The starting design is a nanobody that lies across helices, strands and loops of an ester cyclase from the Terrabacteria group.

Target: MATLDHNKQTVIDFITQAFNDKQPADAVAKYVGPQYIQHDPQSPDGSAAFIQMANGFASQFPQLSIEIKRVIAEGDLVAAHILIHMTPEDRGMAGVEIYRLQDGKIVEHWNVLQPVPETAANANTMF

Starting nanobody: EVQLVESGGGLVQAGGSLRLSCVASGIEGGIGSMAWYRQPPGNERDWVATIFAGLALYADSVKGRFTVSRDNAKNTLYLQMNSLEPEDTATYYCWDIFLDIWGQGTLVTVSS

The two are predicted to dock like this:
């Protein structure tokens, strides 16, 4: 498998296991390297903080799901365009999750998140 | 050391309003997500509201009556509670999801 395809699949599998399968500790053990450098200003650094956050959201929102709309990769970076549902009925949160991989493992993370608004100036959706 | 302190609870008649505050101290690097929970007498804690990345989410039992908000300059989470009902009687707690820390709670009693 080409390095870019492998890195894309790693990010897809990480997001799926951590959030959709509600197994963030197992996902970190499989897919995260020796570091998890976090750039989200609302999160402490490191994979332990990621695990705590993901478990906390799973506890509050047992039906939380993430839908991956598209994935792009270049060099050692992967960007995933996602839709987060906290409940099945909500309009959700749009996001772009950016990961850096080293030796096929996730080592660094950035994101931007935006609530899906009730109304929009066009009919194309955020996806 | 991070601490969460709730205040603003008290006795109120049904139909009344209260505003709860949760002041966070000792915070470094920001806090991303905060929640309100409540524990009715003799029952388990129930989720009330969460604020996450500018999104406010509510339990069905409080939608339209309660509003969660945050003042980042004061490191304070608020819960505005309107149209209170006796079923809202509980000790209210705030929770920081990333740090897994809870406040000590503030009691709200709603009389009929």
């Amino acid at each position: 498998m080409a390095t870019l395809d492998h890195n894309k699949q790693t990010v897809i599998d990480f997001i799926t296991q951590a959030f959709n399968d509600k197994q963030p500790a197992d996902a970190v053990a499989k897919y995260v390297g020796p570091q998890y450098i976090q750039h989200d200003p609302q999160s402490p650094d490191g994979s332990a903080a990621f695990i705590q956050m993901a478990n906390g959201f799973a506890s509050q929102f047992p039906q939380l799901s993430i839908e991956i709309k598209r994935v792009i990769a270049e060099g050692d970076l992967v960007a995933a365009h996602i839709l987060i549902h906290m409940t099945p009925e909500d309009r959700g949160m749009a996001g772009v999750e950016i990961y850096r991989l080293q030796d096929g493992k996730i080592v660094e993370h950035w994101n931007v998140l935006q609530p899906v608004p009730e109304t929009a100036a066009n009919a194309n959706t955020m996806f | 050391e991070v601490q969460l302190v709730e205040s603003g609870g008290g006795l109120v008649q049904a139909g009344g309003s209260l505003r709860l505050s949760c002041v966070a101290s000792g915070i470094e690097g920001g806090i991303g997500s905060m929640a309100w929970y409540r524990q009715p007498p003799g029952n388990e804690r129930d989720w009330v509201a969460t604020i996450f990345a500018g999104l406010a989410l509510y339990a069905d039992s409080v939608k339209g009556r309660f509003t969660v908000s945050r003042d980042n300059a004061k490191n304070t989470l608020y819960l505005q509670m309107n149209s209170l009902e006796p079923e809202d009687t509980a000790t209210y707690y705030c929770w920081d999801i990333f740090l897994d820390i809870w406040g000590q709670g503030t009691l709200v009693t709603v009389s009929s």

Residues are numbered sequentially along each chain, not by an antibody scheme. In CDR2, the binder's Phe52, Ala53, Leu55 and Leu57 cover a hydrophobic patch of target Phe57, Phe61, Met86, Met93 and Leu113. Framework Trp47 and CDR2 Thr50 hydrogen-bond to target Gln60. In CDR3, Trp95, Ile97 and Asp100 follow the target helix from Gln52 to Gln60, while Phe98 meets target Met53 and the Gln42–Pro44 loop.

Every structure here, and every gain, loss or tie, is a computed estimate rather than a measurement. Each mutant is compared with the reference, the best design so far.

## Mutant 1

Q: What do L55F, I97V and F98H do?

A: Predicted affinity falls. Binder position 55 shifts from target Met93 to Pro115, while Val97 keeps isoleucine's contacts. His98 hydrogen-bonds to the backbone of target Gln42, but this may not repay the lost hydrophobic surface.

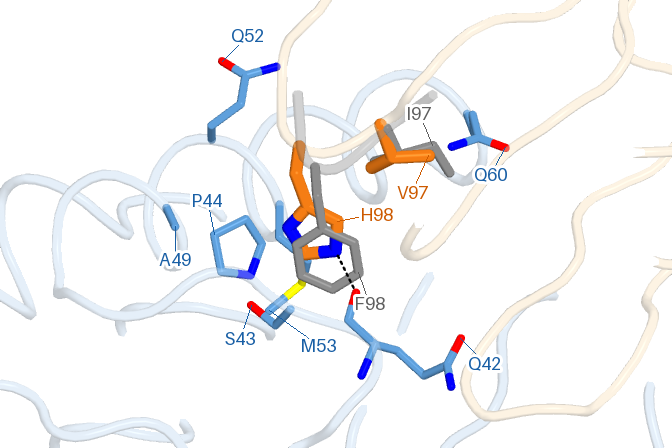
F98H and I97V near target Gln42, Pro44 and Met53, with old side chains gray, new ones orange and target residues blue. Each close-up shows one of several predicted models, with close polar atoms joined by dashes; a bond that most other predictions lack is treated as absent in the text.

## Mutant 2

Q: How do G32P, T50V and I97V fare?

A: The calculation disfavors them. Pro32, in CDR1, makes no lasting contact, and Val97 still follows the helix. Val50 reaches target Phe57 but lacks the hydroxyl that bonded to target Gln60, a possible cost.

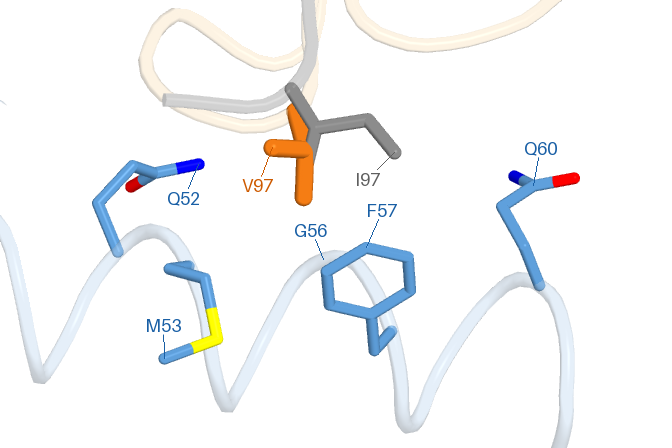
I97V beside target Gln52, Met53, Gly56 and Phe57.

## Mutant 3

Q: What follows from G30S and F52D?

A: Predicted affinity falls sharply, and no reliable pose emerges. Binder Gly30 had no stable contact, whereas Phe52 sat among target Phe57, Met86, Met93 and Leu113. Burying a charge there is the likelier problem.

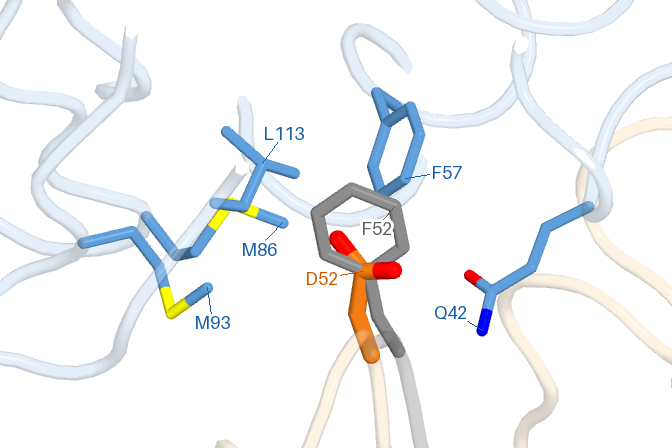
F52D with target Phe57, Met86, Met93 and Leu113.

## Mutant 4

Q: What about I31M with G32A?

A: This CDR1 pair is disfavored by the calculation. Ala32 settles against target Gln42, which Met31 no longer grazes. Elsewhere, hydrogen bonds from binder Trp47 to target Gln60 and from Ile97's backbone to target Gln52 disappear, suggesting a shifted fit.

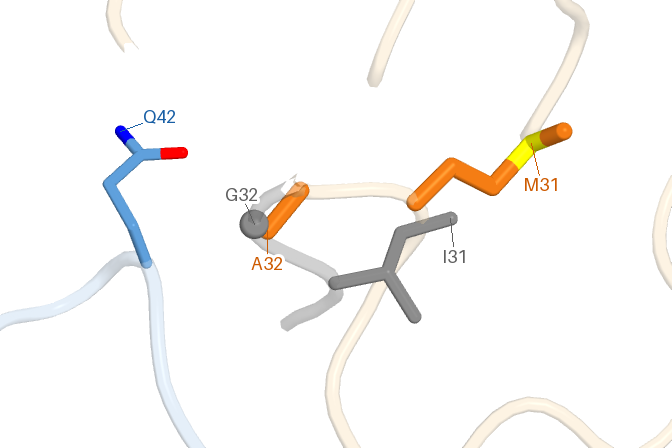
G32A and I31M near target Gln42.

## Mutant 5

Q: What happens with I97K and F98S?

A: The calculation strongly disfavors them and cannot place the binder with confidence. A charge and a small polar group probably suit target Met53, Gly56 and Phe57 poorly compared with the original hydrophobic pair.

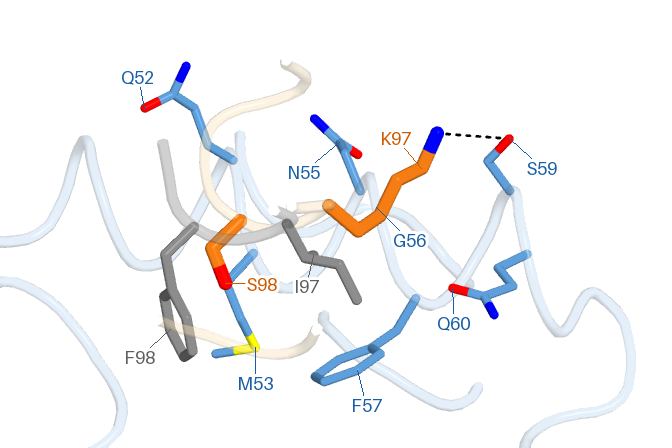
I97K and F98S with target Gln52, Met53 and Phe57.

## Mutant 6

Q: What is the effect of T50I, I97F and F98I?

A: Predicted affinity drops steeply, leaving the pose uncertain. Binder positions 97 and 98 remain hydrophobic, so shape may matter: a ring could crowd the helix at target Gly56. Ile50 also cannot supply threonine's bond to target Gln60.

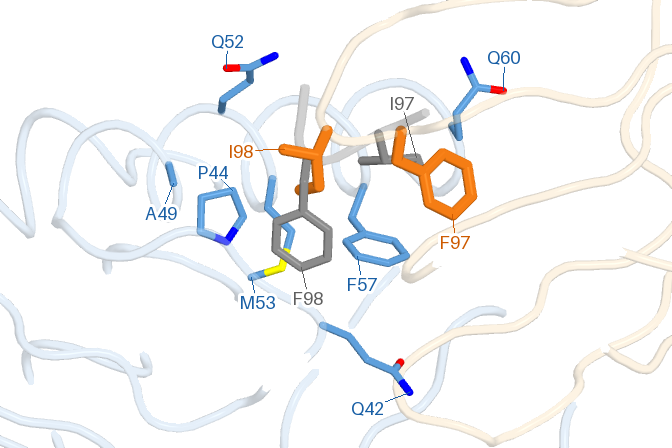
F98I and I97F with target Pro44, Met53 and Phe57.

## Mutant 7

Q: How do T50M, I97R and F98D compare?

A: They are heavily disfavored by the calculation, with no dependable pose. The hydroxyl serving target Gln60 is gone, and charges replace the side chains covering target Met53 and Phe57. Either could be responsible.

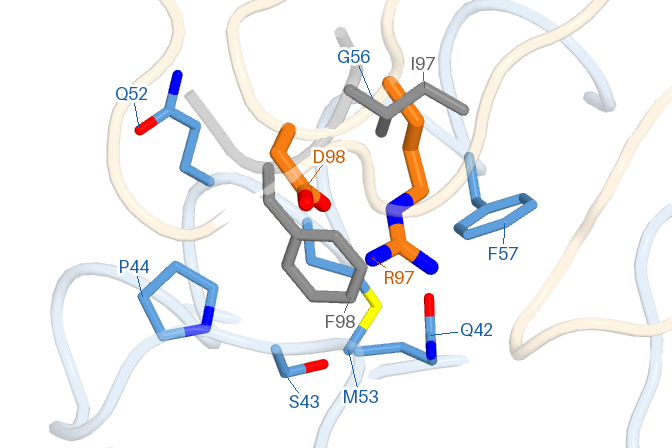
I97R and F98D with target Gln42, Met53 and Phe57.

## Mutant 8

Q: What do G30E and G32M bring?

A: Predicted affinity falls. Met32 rests against target Gln42, which glycine only brushed, and Glu30 finds no regular partner. The contacts do not explain the decline.

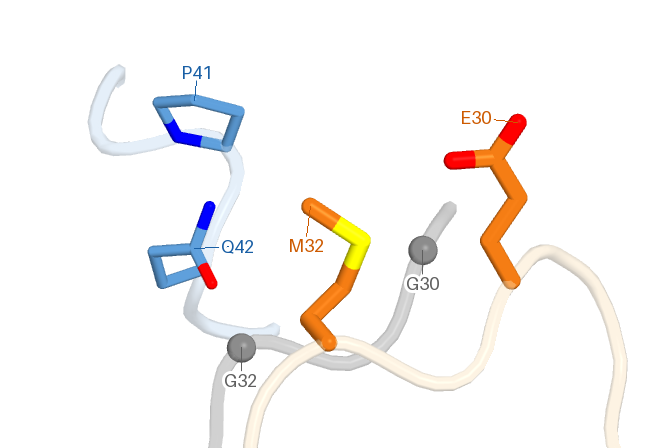
G32M and G30E near target Pro41 and Gln42.

## Mutant 9

Q: What comes of F52W and L99R?

A: Predicted affinity rises, making this the reference. Trp52 keeps phenylalanine's partners and also reaches target Ile84, plausibly filling the hydrophobic patch better. In CDR3, Arg99 lies against target Pro44, which leucine scarcely reached. Either change may contribute.

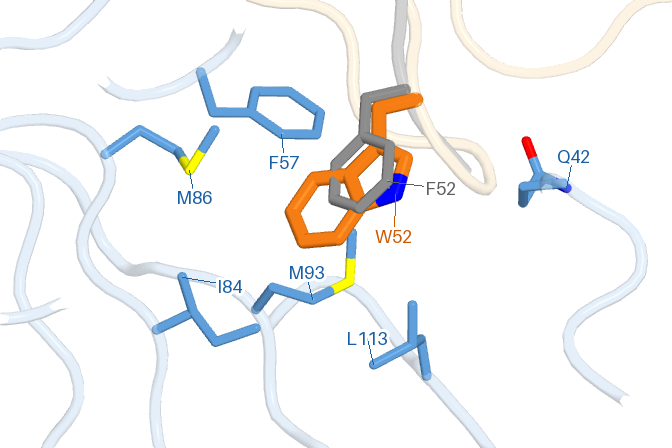
F52W among target Phe57, Ile84, Met86, Met93 and Leu113.

## Mutant 10

Q: Where do T50N, L55I and D100N lead?

A: To a large fall in predicted affinity. Each new side chain keeps its predecessor's contacts, with target Gln60, Met93 and Pro115, and Gln52 respectively. However, binder Trp47 loses its bond to target Gln60, Trp52 leaves target Ile84, and Ala53 leaves target Leu113. CDR2 may be seated less well.

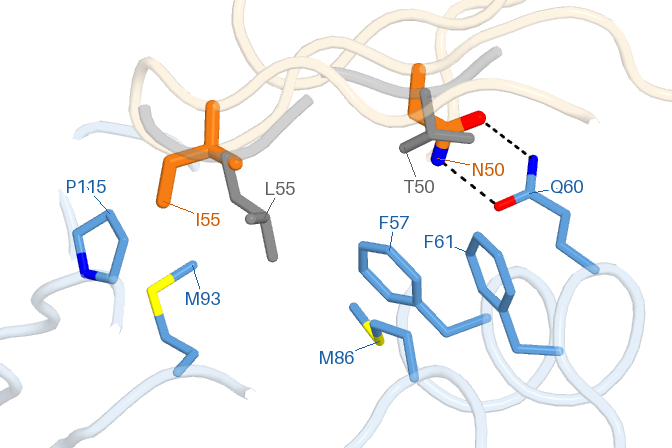
L55I and T50N near target Gln60, Met93 and Pro115.

## Mutant 11

Q: How do W95F and F98T perform?

A: The calculation disfavors them. Phe95 loses tryptophan's hold on target Gly56 and Gln60. Thr98 keeps only target Pro44, giving up Gln42, Ser43 and Met53. Both smaller side chains seem to leave surface uncovered.

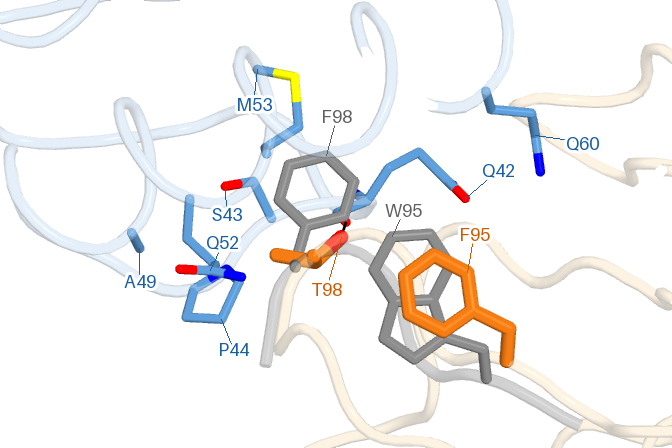
F98T and W95F with target Pro44, Met53 and Gln60.

## Mutant 12

Q: What results from L55M and L57Y?

A: The pair is favored by the calculation and joins the reference. Tyr57 keeps leucine's contacts with target Phe61 and Met86, while Met55 retains target Pro115 but leaves Met93. Other contacts are lost too, so the gain has no clear explanation, though a ring may suit Phe61.

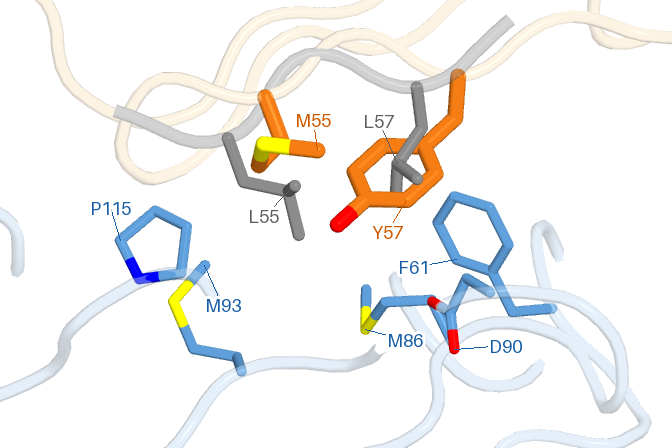
L57Y and L55M with target Phe61, Met86, Asp90 and Pro115.

## Mutant 13

Q: What do S33A and D100N do?

A: Predicted affinity stays about level, and the reference stands. Ala33, in CDR1, sits closer against target Phe57, and Asn100 still meets target Gln52. The charge at binder position 100 appears dispensable here.

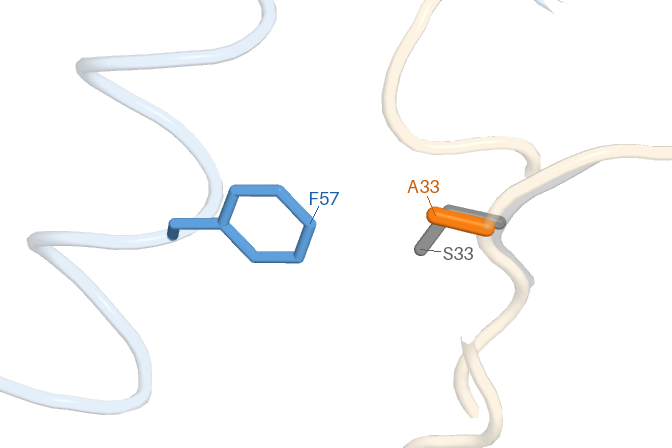
S33A beside target Phe57.

## Mutant 14

Q: What happens with G32N and T50N?

A: Predicted affinity declines. Asn32 gains contact with target Gln42. Asn50 preserves the bond to target Gln60 but leaves Phe61, suggesting that threonine's methyl group matters alongside its hydroxyl.

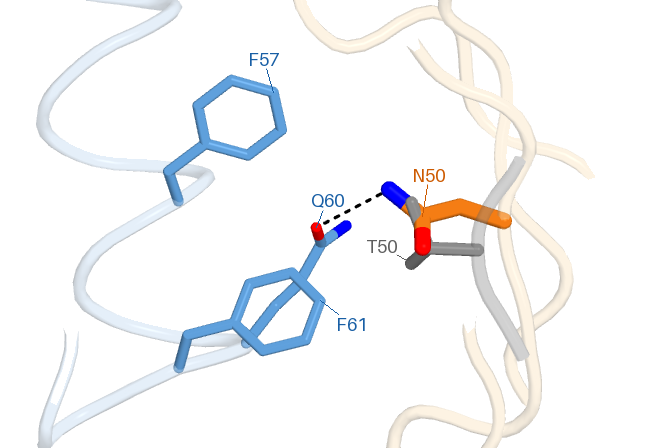
T50N near target Phe57, Gln60 and Phe61.

## Mutant 15

Q: How do S33V, A53F and D100T fare?

A: They are disfavored by the calculation. Val33 meets target Phe57, Phe53 extends from target Met93 to Leu113 and Pro115, and Thr100 stays at target Gln52. Lost contacts at binder Trp95, Ile97 and Phe98 may outweigh those additions.

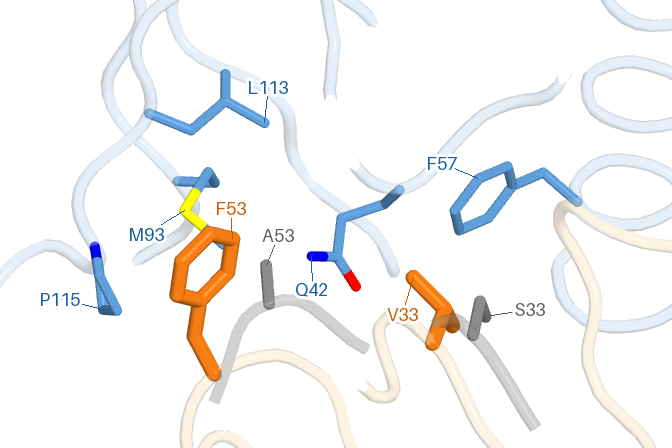
A53F and S33V with target Phe57, Met93, Leu113 and Pro115.

## Mutant 16

Q: What is the effect of G32M, A35S and A53Y?

A: Predicted affinity rises, and this becomes the reference. Met32 leans on target Gln42, and Ser35, in CDR1, hydrogen-bonds to target Gln60, which alanine only skimmed. Tyr53 covers target Met93 and Leu113 and bonds to Gln42, as binder Ser33 now does too. G32M also appeared in disfavored mutant 8, so the new hydroxyls are plausible contributors, though neither is tested alone.

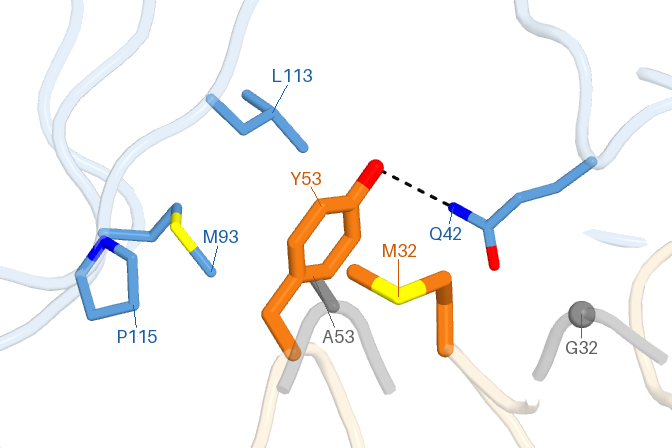
A53Y and G32M with target Gln42, Met93 and Leu113.

## What the target wants

Mutant 16 is the best design overall, with a confidently modelled interface and a large predicted gain over the start. It carries G32M, A35S, F52W, A53Y, L55M, L57Y and L99R.

Final nanobody: EVQLVESGGGLVQAGGSLRLSCVASGIEGGIMSMSWYRQPPGNERDWVATIWYGMAYYADSVKGRFTVSRDNAKNTLYLQMNSLEPEDTATYYCWDIFRDIWGQGTLVTVSS

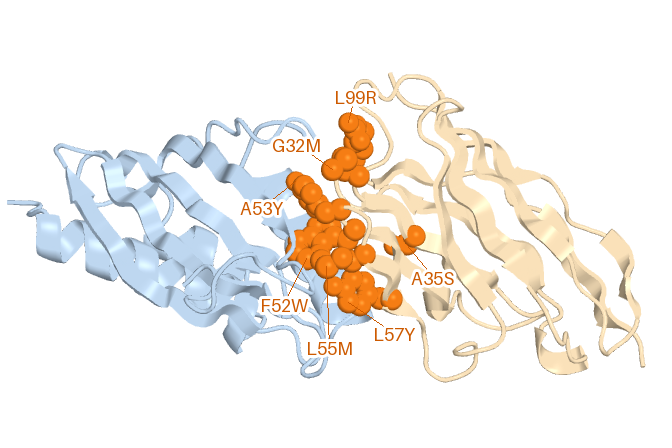
The final complex, with the target pale blue, the binder pale orange and side chains that differ from the start as orange spheres.

The predictions favor large hydrophobic side chains in CDR2: Trp52 against target Ile84, Met86 and Met93, Met55 by target Pro115, and Tyr57 over target Phe61. Around these, they favor hydrogen-bonding groups, with binder Ser33 and Tyr53 serving target Gln42, Ser35, Tyr37 and Thr50 serving target Gln60, and Tyr57 reaching target Asp90. In CDR3, they favor keeping Trp95, Ile97 and Phe98 against the target helix, with Arg99 beside target Pro44.

Since the changes come in groups, the warnings are inferences. The calculation argues against charges at binder positions 52, 97 and 98, against smaller side chains at 95 and 98, and against replacing Thr50.